Designing a nanobody against a Sinomonas atrocyanea lipoprotein

The site on this lipoprotein from Sinomonas atrocyanea mixes oily side chains with serines, threonines and loop backbone. Covering such a surface displaces water, which helps at nonpolar groups but costs energy wherever a polar group is left without a partner. All structures and outcomes here are computed, with no binding measurements behind them.

Target sequence: MLVPALLTAAALGLSGCSAQLSTKDSCAQYQSIEKNVSTLGGTPSSSQVSGVASQMGTLAQKASDDVKKDIAAIAEGLEGYANGDQSALSTSKVSGAVSHLHTVCSAG

Starting nanobody: EVQLQASGGGFVQPGGSLRLSCAASGYTSSYYVVGWFRQAPGKEREFVSAILWYLIPVTYYADSVKGRFTISRDNSKNTVYLQMNSLRAEDTATYYCAPGGKAPNVRPPDEYDYWGQGTQVTVSS

Computed backbone of the complex, before any changes:
């Protein structure tokens, strides 16, 4: 008695097409955001910083595990700064995340 | 390695202005901040100002220079500037710029590396 094997290919892609980025692609996107921010003259406005925080947060959601925590820490620091916490970008969490991320991304 | 070169010093009368430049010849992922320090003869090197090298240009100032000095950067020229206004005799010193990177505290000089040659600022009548 043959029972037909129903191949239920679960529609795992129904929630979207977000695949996790490689470390190399995560680094490239981070460096693109950093470069765009670095061309700003003077001290950027609160809304500009909030926009960069949003870009970093979106990247952190899809970044590789090698750099995901670093990008998330940077996004959190930028958001805190945009919300008026003047010290949010001068913490060991943010400076360590930047340093580690640059080390990982320059190694590739 | 970042190679930083300070320039723009000179003689100025009290109340005058000078603009110092700190130009980088290279770029390294190891540095988070660029700082300005100054040292008068017989005194220790003291913090003047700093600016984040990456991300947004957050600035820091010693209390003695707030409102008179402005730090800025132009990333297209790999240069940090220190605009010094309302200069006083006590601002007379050799001014140095240096990269720092691995510590959250931007003020202590031992957090900075690769001290280049300074530029002399002399404020005198």
């Amino acid at each position: 008695m043959l029972v037909p094997a129903l191949l239920t290919a679960a529609a795992l892609g129904l929630s979207g097409c977000s695949a996790q980025l490689s470390t190399k692609d995560s680094c490239a996107q981070y460096q693109s955001i950093e470069k765009n921010v670095s061309t700003l003259g003077g001290t950027p406005s609160s809304s500009q910083v909030s926009g960069v925080a949003s870009q970093m947060g979106t990247l952190a959601q899809k970044a590789s595990d090698d750099v995901k925590k670093d990008i998330a820490a940077i996004a959190e620091g930028l958001e805190g700064y945009a919300n008026g916490d003047q010290s949010a970008l001068s913490t060991s969490k943010v400076s360590g995340a930047v340093s580690h991320l640059h080390t990982v991304c320059s190694a590739g | 390695e970042v190679q930083l070169q300070a320039s723009g010093g000179g003689f100025v009368q009290p109340g005058g202005s000078l603009r110092l430049s700190c130009a980088a010849s290279g770029y390294t992922s190891s540095y988070y901040v660029v700082g300005w320090f100054r040292q008068a003869p017989g005194k220790e090197r003291e913090f003047v100002s700093a600016i984040l090298w990456y991300l947004i240009p957050v600035t820091y100032y010693a209390d003695s220079v707030k409102g008179r000095f402005t730090i800025s950067r132009d990333n297209s020229k790999n240069t940090v500037y220190l605009q010094m206004n309302s200069l006083r005799a006590e601002d007379t010193a050799t001014y140095y710029c240096a990269p720092g990177g691995k510590a959250p505290n931007v003020r202590p000089p031992d957090e900075y590396d690769y001290w280049g040659q300074g530029t002399q600022v002399t404020v005198s009548s």

Numbering is sequential along each chain and follows no antibody scheme. Every replacement is in the binder, and each candidate is made from and compared with the working design, the best so far.

1. Y32F+L55E alters two binding loops, CDR1 and CDR2. Binder Y32 hydrogen-bonds to the backbone of target L89 and rests on S95 and V98, while binder L55 meets target I74 and V98. Does the pair tighten or loosen the modelled complex? Result: It loosens it greatly, and no reliable binding arrangement emerges. Losing the hydroxyl, bringing charge to a nonpolar patch, or both may be responsible.

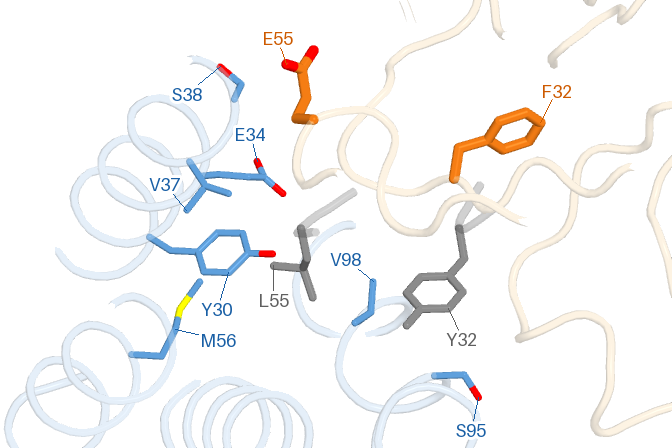
Y32F+L55E is shown with old side chains gray, new ones orange and target residues blue, including V37, S95 and V98. Each close-up shows one of several predicted models, with close polar atoms joined by dashes; a bond that most other predictions lack is treated as absent in the text.

2. In Y54S+P57H, the tyrosine being replaced lies against target V98 and H102, and the proline grazes target G42 and P44. Claim: this candidate is a better predicted binder. Agree or disagree? Result: Disagree; it is predicted to bind worse. Its placement is uncertain, but serine may cover too little surface, or histidine may alter the loop's turn.

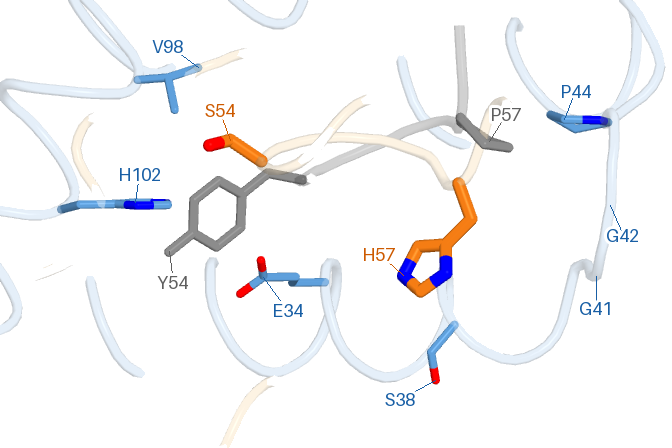
Y54S+P57H appears with target residues including G42, P44, V98 and H102.

3. Y54M+L55I changes the binder residues that touch target V98 and H102, and I74 and V98, respectively. Does it improve predicted recognition? Result: Yes, and it becomes the working design. M54 keeps the tyrosine's partners, while I55 makes only glancing contacts. Binder P57 settles onto target G41 and G42, and binder R73 hydrogen-bonds to the backbone of target V37. The loop may seat better, though neither replacement is tested alone here.

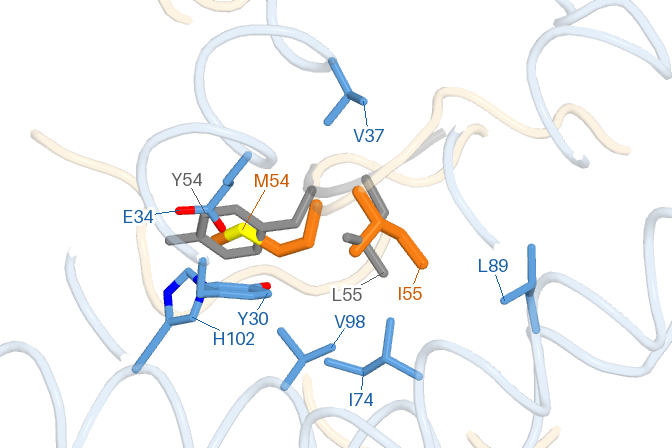
Y54M+L55I is shown with target residues including I74, V98 and H102.

4. I56L+K102E replaces an isoleucine nestled among target L40, P44, V49 and V52, and a CDR3 lysine that brushes target S95. Does it do anything to computed binding? Result: Yes, it strengthens it, and both replacements are kept. L56 trades target L40 for V37, and E102 skims target S92 and S95. Binder I55 gains target L78, and binder P57 gains target P44. Leucine's shape may fit better, but the charge reversal could also matter.

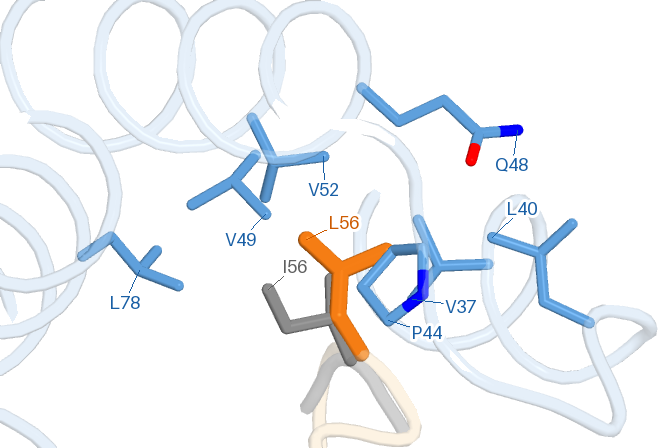
I56L is shown among target residues including V37, L40, P44, V49 and V52.

5. Y32I+L52F changes two partners of target L89: the tyrosine bonded to its backbone and a leucine lying against it. Is the binder likely to become stickier? Result: No, it is predicted to be far less sticky, with no dependable placement. Isoleucine cannot supply the tyrosine's hydrogen bond, and phenylalanine may crowd target L89.

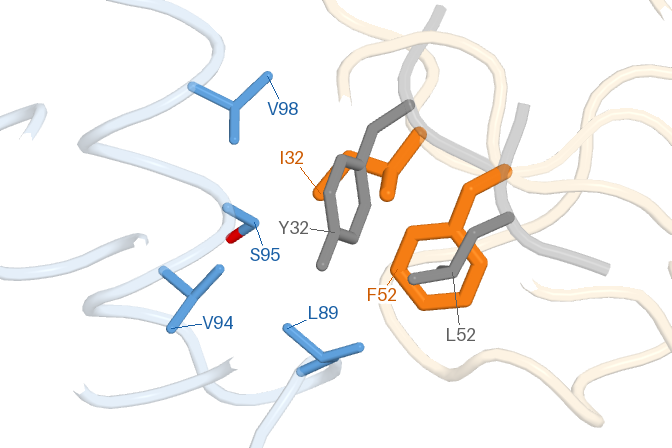
Y32I+L52F appears with target L89, V94, S95 and V98.

6. I51L+G101W replaces an isoleucine that just reaches target G41 and a glycine whose backbone hydrogen-bonds to target S95. Does the modelled complex tighten or loosen? Result: It loosens sharply and has no trustworthy geometry. Tryptophan may be too bulky, or leucine may disturb the base of CDR2.

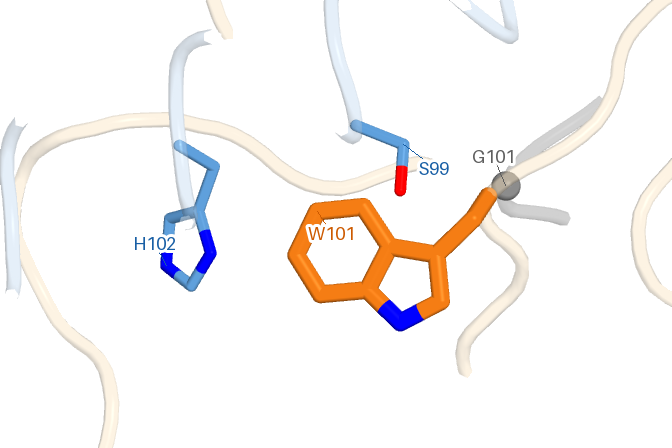
G101W is shown with target S99 and H102.

7. M54Y+G101K restores tyrosine where methionine meets target V98 and H102, and replaces the glycine bonded to target S95. Claim: predicted binding improves. Agree or disagree? Result: Disagree; it is predicted to worsen. Both positions keep their contacts, but binder P57 loses target G41 and G42, binder L56 trades target V52 for L78, and binder I55 gains target V98. This suggests a less favorable seating of CDR2, caused by either replacement or both.

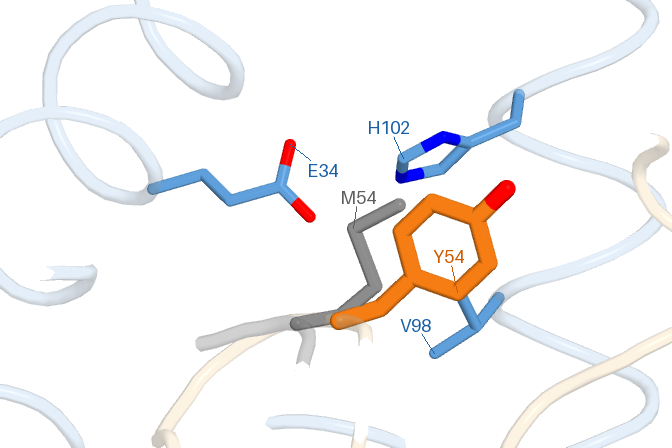
M54Y appears with target E34, V98 and H102.

8. P57G removes a ring that rests on target L40, G41, G42 and P44. Does it confer better recognition in the model? Result: No, predicted recognition is much worse, and no convincing complex forms. Glycine probably sacrifices both the contact surface and the backbone stiffness of proline.

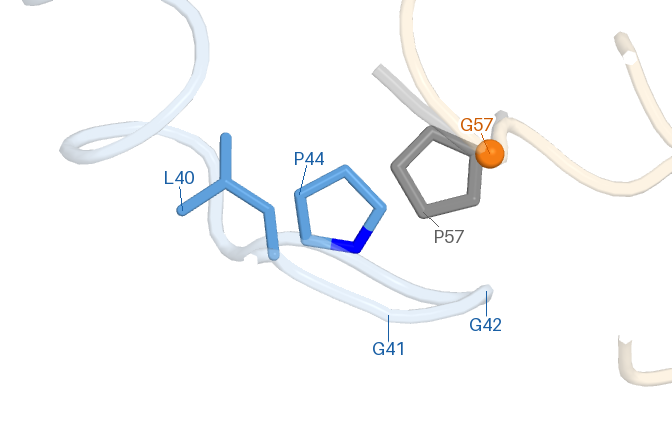
P57G is shown with target L40, G41, G42 and P44.

9. V58L lengthens a side chain set among target P44, Y81 and L89. Does it affect predicted binding at all? Result: Yes, it weakens it severely, leaving the binder's position unresolved. Both residues are nonpolar, so size or branching is the likely cause.

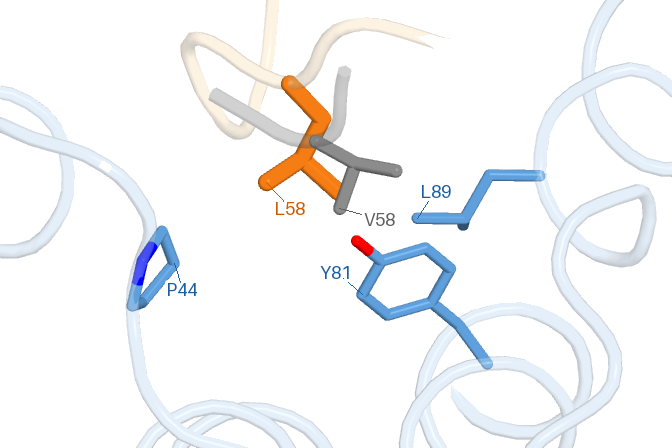
V58L appears with target P44, Y81 and L89.

10. M54Y+V58R replaces the methionine on target V98 and H102 and the valine among target P44, Y81 and L89. Is this candidate likely to be stickier? Result: No, it is expected to be far less sticky, and it cannot be placed reliably. A long, charged arginine plausibly fits the valine's niche poorly, though the tyrosine may contribute.

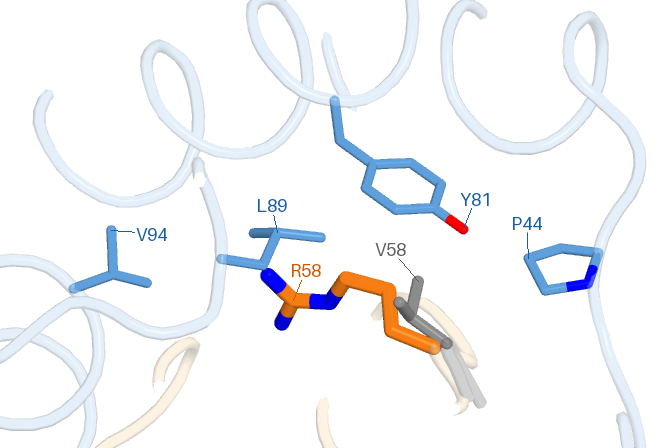
V58R is laid onto the earlier design's pose, with target P44, Y81, L89 and V94.

11. P57Q+T59I replaces the proline against the target's L40 to P44 loop and a threonine hydrogen-bonded to target T43. Does it tighten or loosen the computed complex? Result: It loosens it greatly, with no clear arrangement remaining. Losing the ring, the threonine hydroxyl or both could release this target loop.

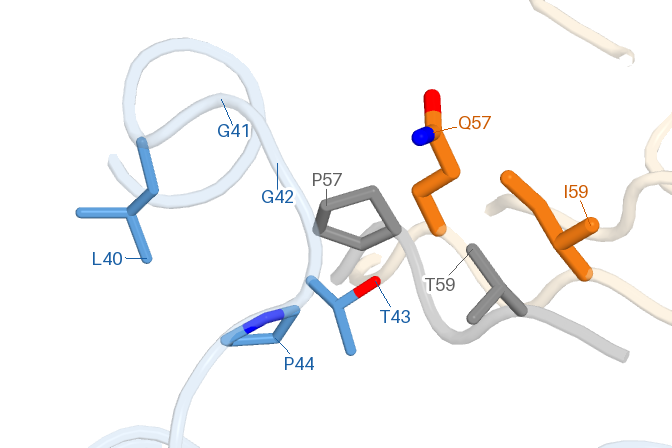
P57Q+T59I is shown with target L40, G41, G42, T43 and P44.

12. I55L returns leucine to a position where isoleucine touches target I74 and L78. Claim: this candidate binds better in the model. Agree or disagree? Result: Agree; predicted binding improves, and it becomes the working design. L55 contacts target I74 and V98, and branching farther from the backbone seems to suit that space. The gain in candidate 3 may therefore have come despite its isoleucine.

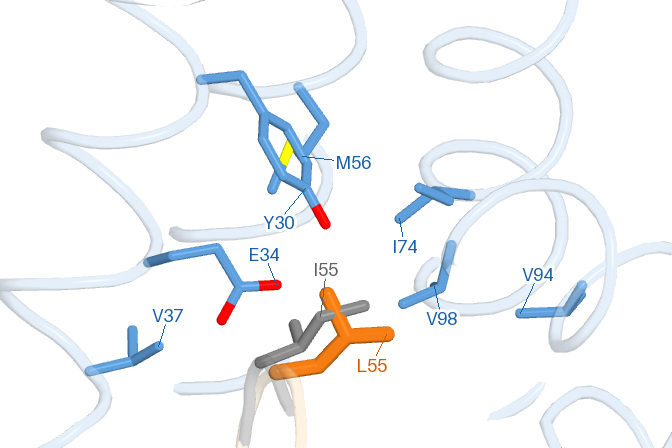
I55L appears with target residues including I74, V94 and V98.

13. L55K puts lysine where leucine meets target I74 and V98. Does predicted recognition improve? Result: No, it worsens drastically, and no credible placement is found. Burying a charge between nonpolar side chains is probably too costly.

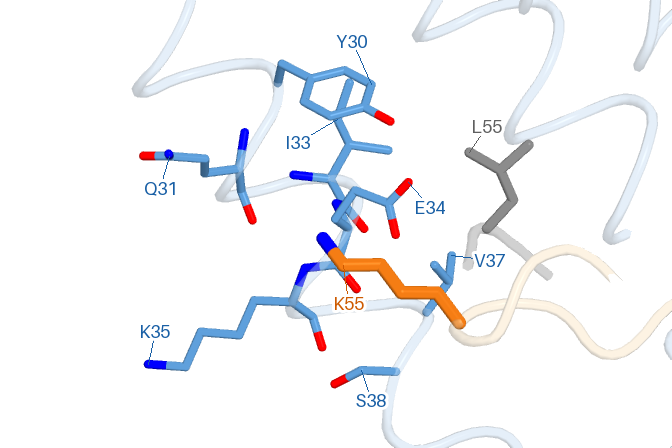
L55K is laid onto the earlier design's pose, with target residues including Y30, E34 and V37.

14. Y32N+L55S replaces the tyrosine that bonds to target L89 and covers V94, S95 and V98, along with the leucine on target I74 and V98. Does it do anything to modelled binding? Result: Yes, it weakens it greatly, leaving the geometry uncertain. These smaller, polar residues probably leave oily surface uncovered, though their effects cannot be separated.

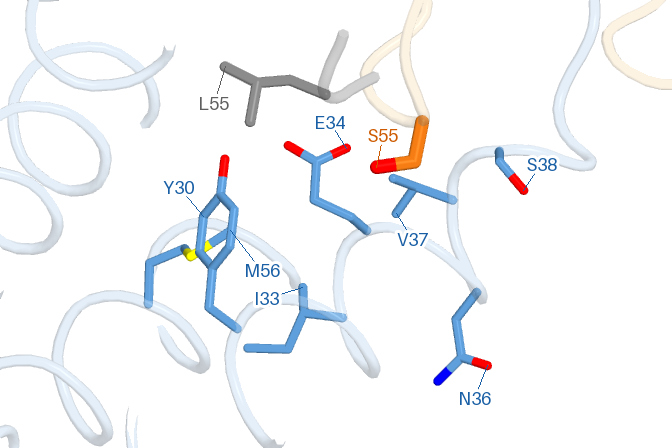
L55S is laid onto the earlier design's pose, with target residues including Y30, V37 and M56.

15. P104D+V106I changes two CDR3 residues that have no lasting contact with the target. Is the binder likely to become stickier? Result: Yes, it is predicted to be stickier, and both replacements carry forward. D104 hydrogen-bonds to the backbone and side chain of target S92, and I106 takes over contact with target S90 from binder A103. The A103 backbone now bonds to target S92 and S95, and binder E102 meets target G96. Together, the replacements appear to align CDR3 with this serine-rich stretch.

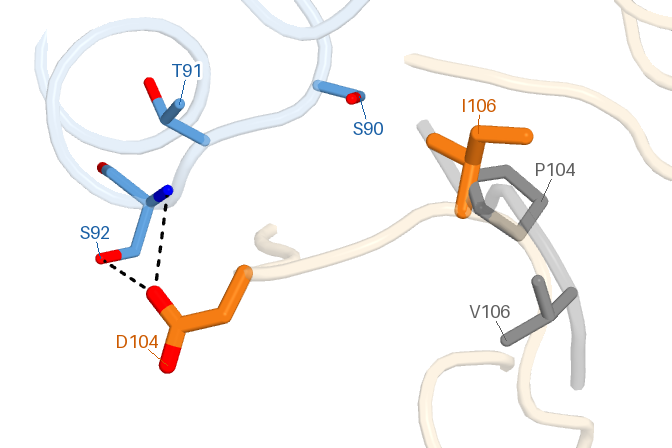
P104D+V106I is shown with the old binder laid onto the new pose, beside target S90, T91 and S92.

16. I51F enlarges a residue that only brushes target G41. Does the modelled complex tighten or loosen? Result: It loosens greatly, with no reliable arrangement. So light a contact does not explain this; the ring may disrupt the nanobody's own packing beneath CDR2.

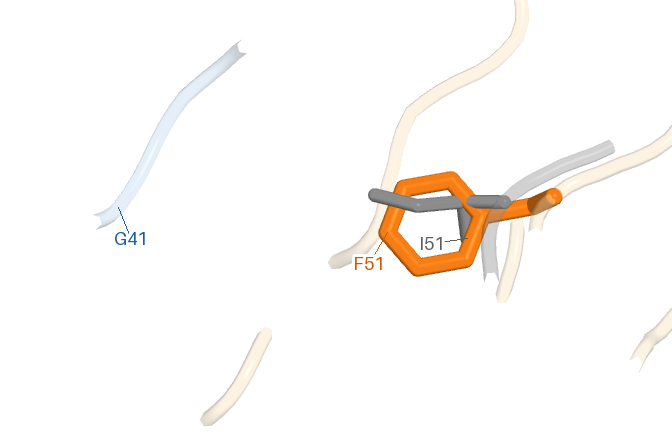
I51F appears with target G41.

17. V33A trims a CDR1 residue that makes no consistent target contact. Claim: it yields a better predicted binder. Agree or disagree? Result: Disagree; it is predicted to bind worse. Binder Y60 gains a hydrogen bond to the backbone of target Q86, but binder A103 loses its bonds to target S92 and S95, and binder E102 leaves target G96. The valine may support CDR3 from within.

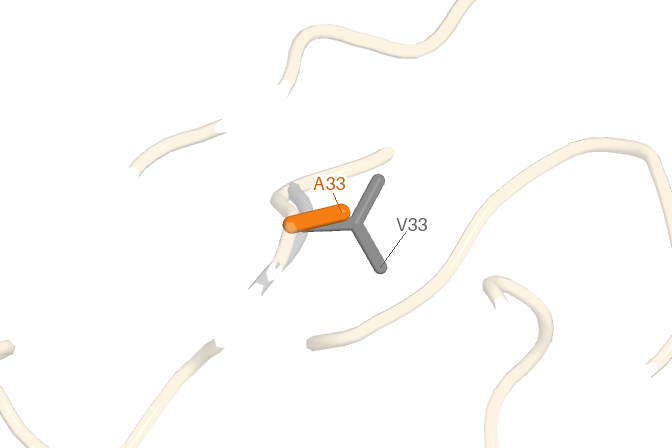
V33A is shown with no target residue close enough to be drawn.

18. I51Q puts a polar amide in place of the isoleucine that grazes target G41. Does it improve computed recognition? Result: No, predicted recognition is far worse, and the binder has no settled placement. As with phenylalanine, disturbed support for CDR2 seems a likelier cause than the loss of that faint contact.

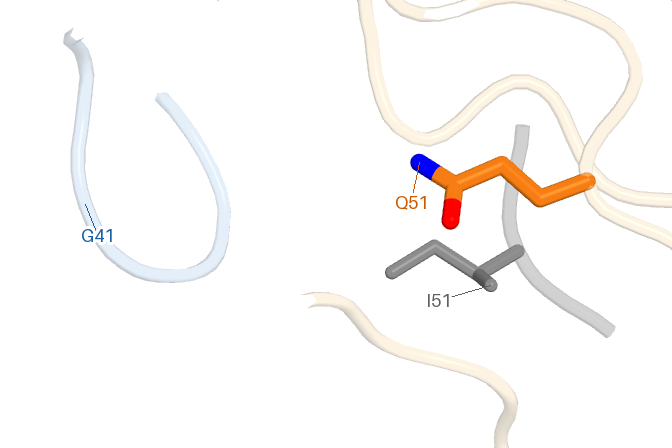
I51Q appears with target G41.

The best design overall is candidate 15, which carries Y54M+I56L+K102E+P104D+V106I and is predicted to bind far better than the starting nanobody.

Final sequence: EVQLQASGGGFVQPGGSLRLSCAASGYTSSYYVVGWFRQAPGKEREFVSAILWMLLPVTYYADSVKGRFTISRDNSKNTVYLQMNSLRAEDTATYYCAPGGEADNIRPPDEYDYWGQGTQVTVSS

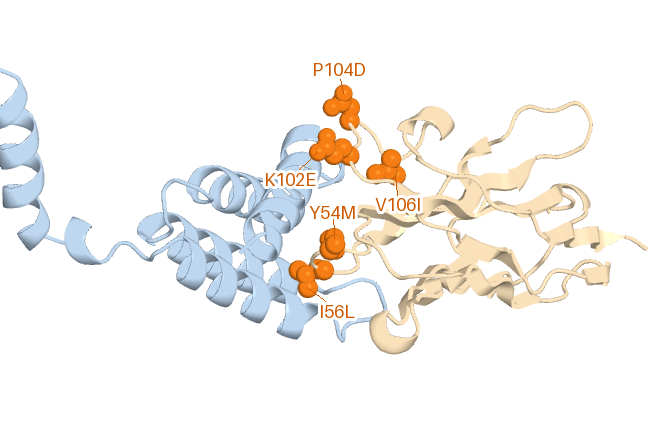
The whole final complex shows the target in pale blue and the binder in pale orange, with side chains that differ from the start as orange spheres.

For this target, the predictions favor a closely fitted, nonpolar CDR2. Binder M54 and L55 share target V98, with the leucine also reaching target I74. Binder L56 sits among target V37, P44, V49 and V52, while a rigid P57 meets the target's glycine-containing loop. Binder L52 and a compact V58 cover target L89.

Around that core they favor hydrogen bonds: binder Y32 to the backbone of target L89, binder T59 to target T43, and binder R73 to the target backbone at V37, L40 and G41. In CDR3, the pair D104 and I106, together with the loop's backbone, suits target S90, S92 and S95.

The predictions disfavor charge at binder position 55, glycine at 57 and extra length at 58. They also favor keeping binder I51 and V33, which scarcely meet the target but may hold the binding loops in shape.